Substitutions in a helical minibinder against a Herbaspirillum hydroxylase

The target was a hydroxylase from Herbaspirillum.

Target sequence: MAAITDVSAPFPYDGPHALQGPIQQALTRVIDPELALSIVDVGLIYSVRVADGVAHVELTMTSPACPLSEVVLDDARTEMRKVLPAGHGLDIQLVWEPPWEPARMSAKARHLMGW

Starting binder: HSRLEEEYEEYFKLMLENQKKLRKLMEIYKENRDSMSPEERRRFKRMIRSFRDTQLELFDILVELKELIEAEERQ

Backbone model:
């Protein structure tokens, strides 16, 4: 089960400090087609762990019925490859527990949406 | 109507228009990607990336404008 994210951080991160910012920026560039907002601001990143030369990302979608999840995953892989050191592995898993809920959205995204 | 509110409405309309185009492009890509060459996929993904970048910029603009409008209202 994904950990509850600290309000000041966009998602849980466990790995080299030097990679945290670049990874956050990379994932921010990926758009959720359902809400048309960054997947980071929607709260779709449940965790990122970088260990033993492999980046592990747990990603969800706002609904299991989203027809564009594979496009989002492909986009996330593309953006992550731009910032990971050469030779690093990348494993992005689509996860469904806990189910996504609007409370996971960033404060600025909720504010814009009028929540 | 304040100038800030007018700007917000203009950018929000642009964000909705861009969202519609971006979603449509992503749907077309999904439906056709298996029949595309690697070069065609790269070209199509660059087009999607352009709309994605625009959407991210519009989001940042709208968040800033909303904060400014609310700060003005508290005065």
């Amino acid at each position: 089960m994904a950990a509850i994210t600290d309000v000041s951080a966009p998602f849980p991160y466990d790995g080299p400090h030097a990679l945290q910012g670049p990874i956050q920026q990379a994932l921010t560039r990926v758009i959720d087609p359902e809400l048309a907002l960054s997947i980071v601001d929607v709260g779709l990143i449940y965790s990122v762990r970088v260990a033993d030369g492999v980046a592990h990302v747990e990603l969800t979608m706002t609904s299991p019925a989203c027809p564009l999840s594979e496009v989002v995953l492909d986009d996330a892989r593309t953006e992550m490859r731009k910032v990971l050191p050469a030779g690093h592995g990348l494993d992005i898993q689509l996860v469904w527990e806990p189910p996504w809920e609007p409370a996971r959205m960033s404060a600025k995204a909720r504010h814009l949406m009028g929540w | 109507h304040s100038r800030l509110e007018e700007e917000y409405e203009e950018y929000f309309k642009l964000m909705l228009e861009n969202q519609k185009k971006l979603r449509k492009l992503m749907e077309i890509y999904k439906e056709n990607r298996d029949s595309m060459s690697p070069e065609e996929r790269r070209r199509f993904k660059r087009m999607i990336r352009s709309f994605r970048d625009t959407q991210l910029e519009l989001f940042d603009i709208l968040v800033e404008l909303k904060e400014l409008i609310e700060a003005e209202e508290r005065q």

All structures and outcomes here were computed, and no affinity was measured.

The first step was R23E+L62K, and predicted affinity fell sharply. Binder Arg23, in the first helix, had formed a salt bridge with target Glu34, while Leu62, in the second, had rested against target Leu112. The variant could not be placed reliably on the target. Putting an acid opposite an acid and a charge beside a leucine could each have contributed.

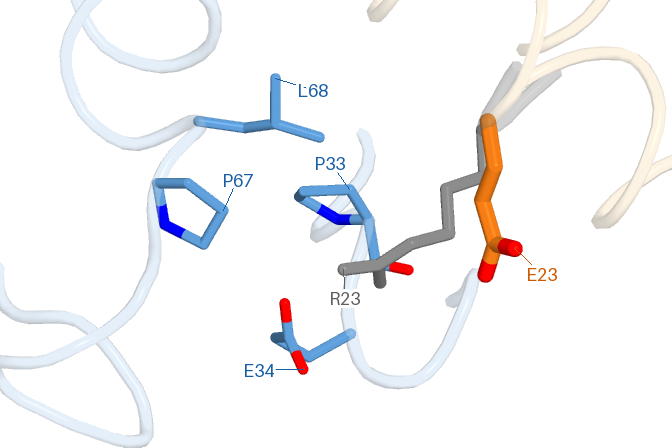
R23E, overlaid on the earlier design's pose near target Pro33, Glu34, Pro67 and Leu68, with the old side chain gray, the new one orange and target residues blue. Each close-up shows one of several predicted models, with close polar atoms joined by dashes; the text goes by what most predictions agree on, which may be fewer bonds.

Next came R23I+R33Q+R52Y, whose predicted binding was far weaker than that of the current lead, still the starting design. No dependable binding arrangement emerged. Binder Arg33 had only grazed the target, but Arg23 had paired with target Glu34, and Arg52 with target Asp75 and Glu79. Neutral side chains cannot form those salt bridges, a plausible cause of the loss.

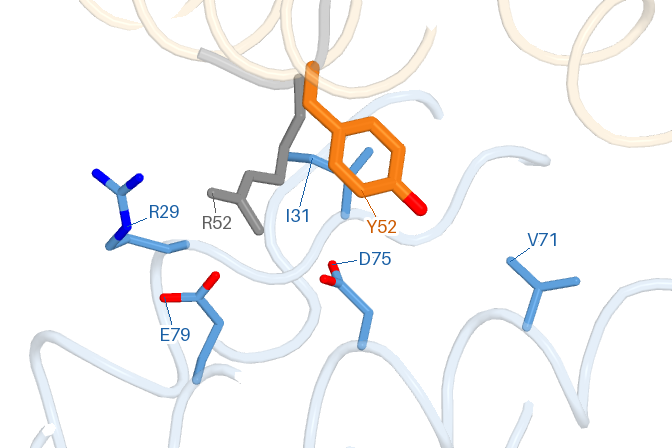
R52Y beside target Arg29, Ile31, Val71, Asp75 and Glu79.

With K30Y+L62F+E70V, modelled binding was greatly diminished, and the binder's position was again uncertain. Its Lys30 had hydrogen-bonded to the backbone of target Pro67 and lain along Leu68 and Val71. Its Glu70 had hydrogen-bonded to target His111, which valine's side chain cannot do. Phenylalanine also added bulk where Leu62 had met target Leu112. The effects could not be separated.

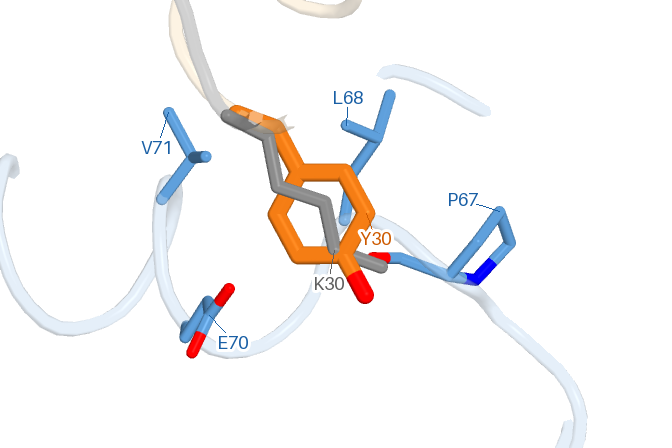
K30Y, overlaid on the earlier design's pose near target Pro67, Leu68, Glu70 and Val71.

Q19F+D60E made for an essentially unchanged binder in the prediction. Binder Gln19 had touched target Ala36, and phenylalanine reached Pro33 as well. The longer Glu60 formed a salt bridge with target Lys108, which aspartate had only brushed. However, binder Lys66 lost its hydrogen bond to the backbone of target His111, so gains and losses may have cancelled. Neither substitution was kept.

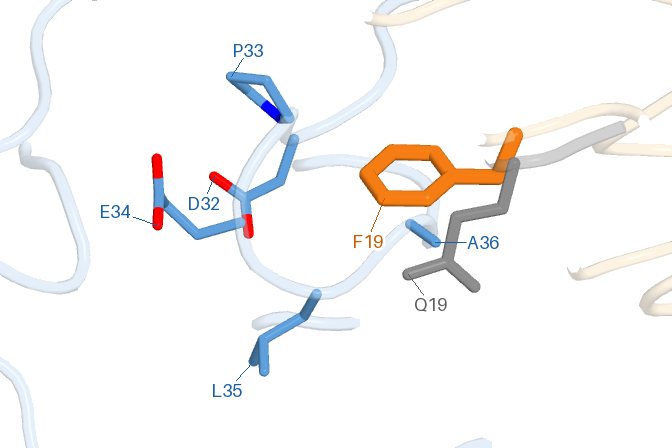
Q19F beside the target loop from Asp32 to Ala36.

With E7A+F12M+M15F, predicted binding went up. None of these positions in the binder's first helix had made steady contact before. Ala7 still made none and Met12 only skimmed target Leu112, but Phe15 settled against target Leu37. That hydrophobic contact was the likeliest explanation, although it was not tested alone. All three substitutions were carried into the new lead.

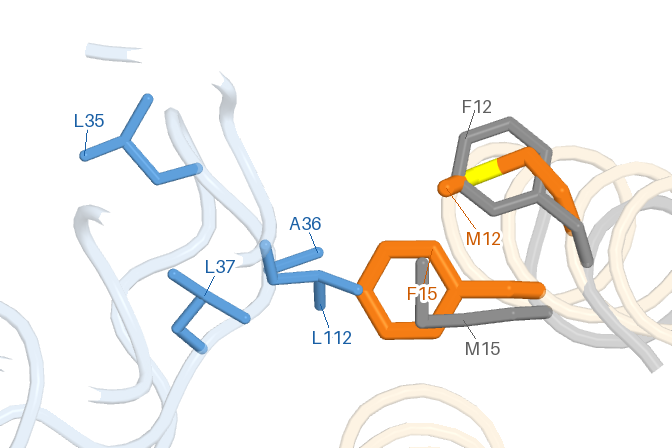
M15F and F12M with target Leu35, Ala36, Leu37 and Leu112.

After Y8H+L56E, predicted binding was far worse than that of the current lead, with no reliable placement on the target. Binder Tyr8 had leaned on target Leu112, and Leu56 had sat against target Arg29, Ile31 and Ser38. Histidine offers less nonpolar surface than tyrosine, and burying a carboxylate beside Ile31 would probably be costly, even with an arginine nearby.

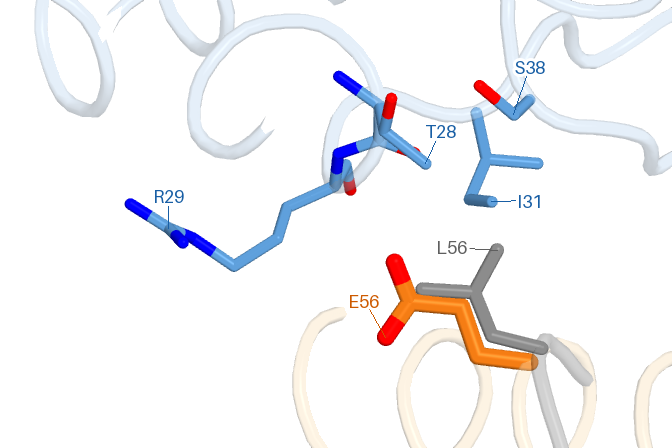
L56E among target Thr28, Arg29, Ile31 and Ser38.

When R33K+F59W was made, computed affinity dropped steeply, even though binder Lys33 gained a salt bridge with target Glu70. In the second helix, Phe59 had nestled among target Leu37, Asp41, Lys108, Ala109 and Leu112. Tryptophan kept these neighbors except Asp41, while binder Lys30 lost target Val71 and binder Leu56 lost target Ser38. The larger ring may have shifted the binder, though these modest changes did not fully explain so large a drop.

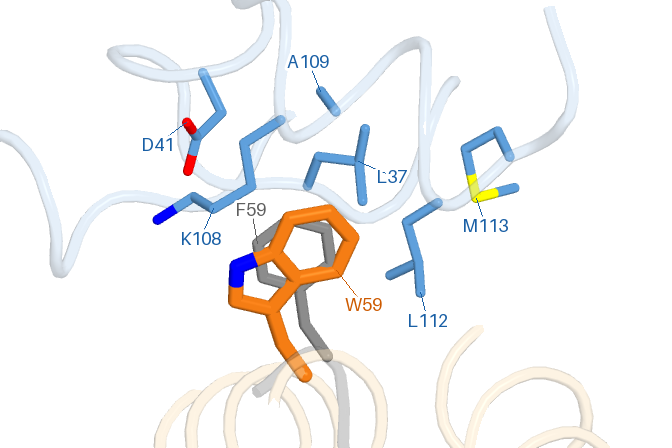
F59W among target Leu37, Asp41, Lys108, Ala109, Leu112 and Met113.

The M26N+E27W+R52H variant was predicted to bind more weakly than the current lead. Binder Met26 had covered target Pro33, Leu68 and Val71, which the shorter, polar asparagine scarcely reached. Trp27 added target Pro67 to the existing Leu68 contact. His52 still touched target Ile31 but lost the salt bridges to Asp75 and Glu79, and binder Arg49 picked up Glu79 instead. Binder Arg23 and Lys30 also lost polar contacts, so the gains apparently fell short of the losses.

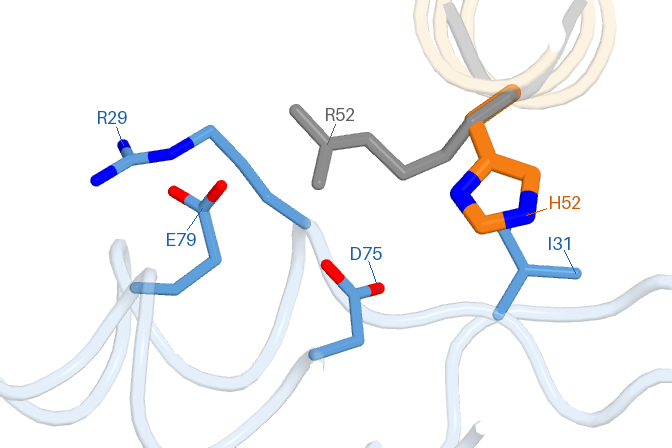
R52H near target Arg29, Ile31, Asp75 and Glu79.

F15Y+L56F was examined next, and it reduced modelled binding. With a hydroxyl added, binder residue 15 went from resting on target Leu37 to merely grazing Leu35, Ala36 and Leu37. Phe56 retained leucine's contacts with target Arg29, Ile31 and Ser38, but nearby binder Phe59 lost target Asp41. Either the looser fit at 15 or the extra bulk at 56 could have been responsible.

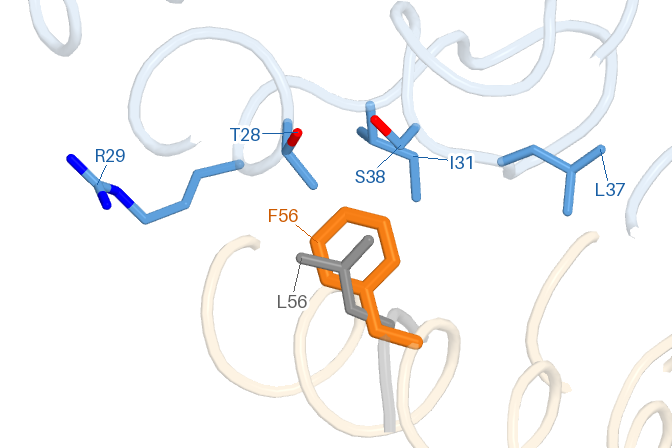
L56F beside target Thr28, Arg29, Ile31, Leu37 and Ser38.

L22N+F59P+V63A made for a worse predicted binder. Binder Leu22 had lain against target Ile31, whereas asparagine hydrogen-bonded to the backbone of Pro33. Pro59 kept target Leu37, Lys108 and Leu112 but lost Asp41 and Ala109, and proline also tends to distort a helix. Ala63 still reached target Lys108, as valine had. Binder Met12 and Phe15 moved onto target Leu112, but that probably could not replace the lost hydrophobic packing.

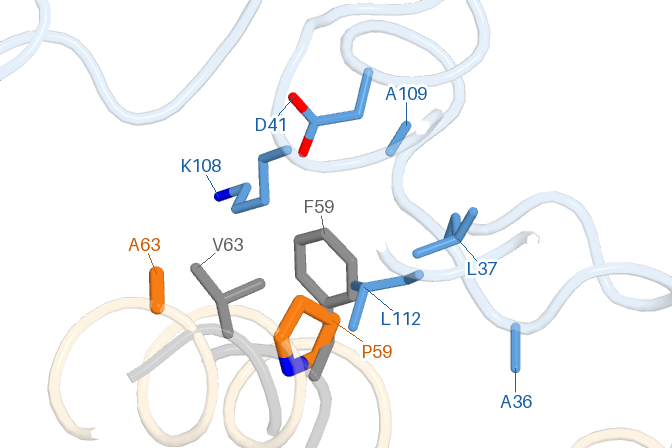
F59P and V63A with target Ala36, Leu37, Asp41, Lys108, Ala109 and Leu112.

With L22K+K45D+F59A, predicted binding went down heavily, and no trustworthy complex was obtained. Lysine put a charge where binder Leu22 had met target Ile31. Binder Lys45 had formed a salt bridge with target Asp74, which aspartate would be expected to repel. Alanine removed the Phe59 ring from between target Leu37 and Leu112. Any of these could have mattered.

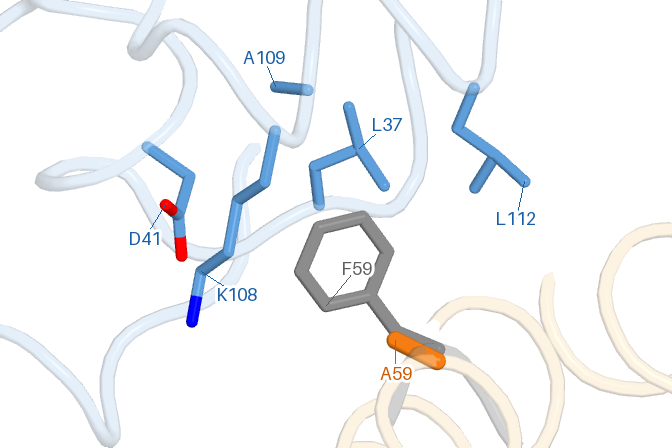
F59A, overlaid on the earlier design's pose among target Leu37, Asp41, Lys108, Ala109 and Leu112.

After Q19A+E39R, predicted binding was far better than that of the current lead, and both substitutions were carried forward. Binder Ala19 touched target Ala36 more lightly than glutamine had, and residue 39 made no steady contact before or after. Elsewhere, binder Tyr29 gained target Val71, and binder Arg52 drew away from the like-charged target Arg29, giving up a backbone hydrogen bond. The binder may have seated better, helped by alanine's preference for helices, but the contacts did not clearly explain the size of the gain.

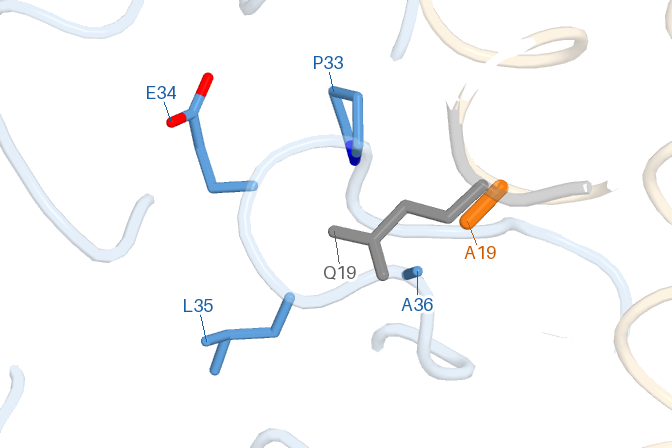
Q19A beside target Pro33, Glu34, Leu35 and Ala36.

When K24A+R52K was made, computed affinity was preserved, and the current lead stayed. Binder position 24 had no steady partner with either side chain. Lys52 kept arginine's contact with target Ile31 and its salt bridge with Glu79, and added one with Asp75. Alongside the poorer tyrosine and histidine variants, this suggested that a long, positively charged side chain was what mattered there.

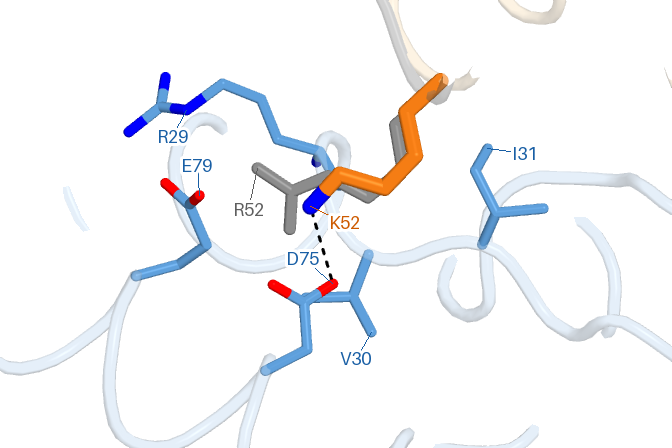
R52K near target Arg29, Val30, Ile31, Asp75 and Glu79.

The A19Q+K30A+E70D variant was predicted to bind far more weakly than the current lead. Binder Lys30 had hydrogen-bonded to the backbone of target Pro67 and stretched across Leu68, Glu70 and Val71, whereas alanine only brushed Leu68 and Val71. Binder Asp70 kept the hydrogen bond to target His111 but fitted against it less closely. Restoring Gln19 brought back its contact with target Ala36, and binder Arg52 returned to target Arg29. Shortening Lys30 was a likely cause, but so was undoing part of the earlier improvement.

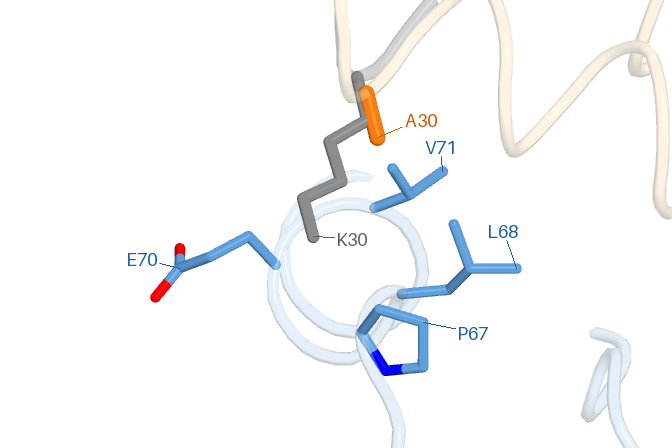
K30A beside target Pro67, Leu68, Glu70 and Val71.

Q55I+L56Q greatly diminished modelled binding. In the binder's second helix, Gln55 had touched target Ile31 and hydrogen-bonded to the backbone of Ala36, while isoleucine, which has no side-chain donor, only grazed Ala36. Gln56 made glancing contacts with target Thr28, Ile31, Ser38 and Asp41 in place of leucine's firm ones with Arg29 and Ile31. Swapping the polar and nonpolar positions seemed to leave both poorly matched.

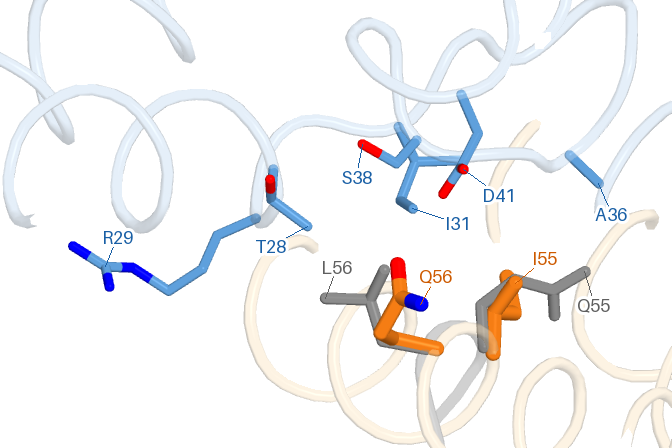
L56Q and Q55I with target Thr28, Arg29, Ile31, Ala36, Ser38 and Asp41.

H1P+S2T+E57D made for a binder with about the same predicted affinity, and was not adopted. Binder positions 1 and 2, in the N-terminal loop, and 57, in the second helix, made no steady target contact before or after, which probably explained their tolerance.

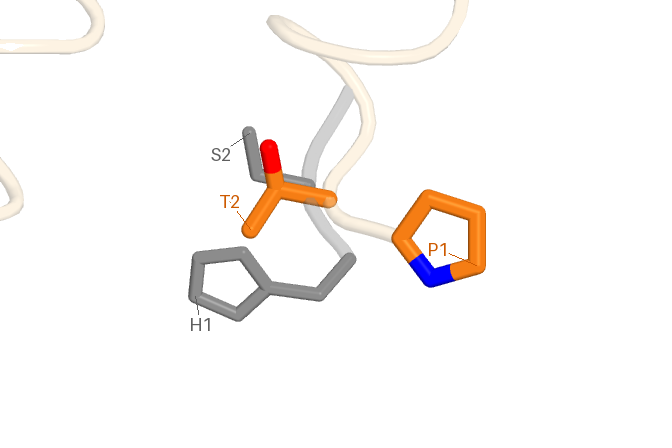
H1P and S2T, with no target residue close enough to be drawn.

The best design overall was the lead from the Q19A+E39R step. It carried E7A+F12M+M15F+Q19A+E39R and was predicted to bind far better than the starting design.

Final binder: HSRLEEAYEEYMKLFLENAKKLRKLMEIYKENRDSMSPRERRRFKRMIRSFRDTQLELFDILVELKELIEAEERQ

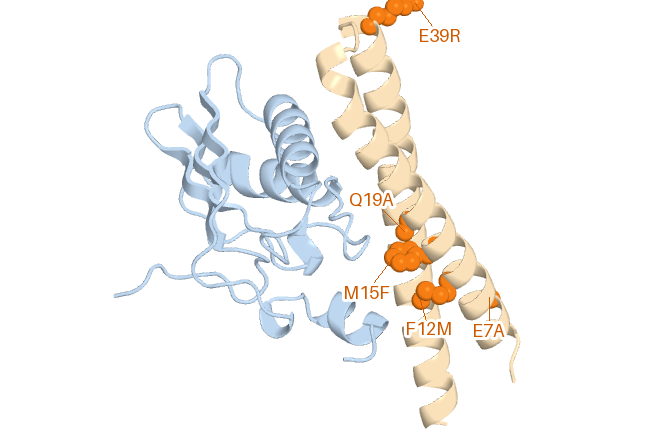
The whole final complex, with the target pale blue, the binder pale orange and the side chains that differ from the start as orange spheres.

Since substitutions always came in groups, the preferences of individual positions remained inferences. The predictions favored a hydrophobic center on the binder: Phe15 against target Leu37, Leu22 and Leu56 against Ile31, Met26 over Pro33, Leu68 and Val71, and Tyr8 and Leu62 against Leu112. Binder Phe59 sat between target Leu37 and Leu112, and variants with tryptophan, proline or alanine there all fared worse.

Around that center, the predictions favored long positive side chains facing the target's acids: binder Arg23 at Glu34, Lys45 at Asp74, and arginine or lysine at 52 near Asp75 and Glu79. They also favored keeping the hydrogen bonds from binder Lys30 and Gln55 to the backbones of target Pro67 and Ala36, and from binder Glu70 to target His111. Alanine at 19 with arginine at 39 was the preferred pairing, for reasons that stayed unclear.

By the same predictions, the things to avoid were polar or charged replacements in the hydrophobic center, larger rings at 56, 59 and 62, and removing or reversing the positive charges that met the target's acids. A new salt bridge was not enough by itself to signal a better design.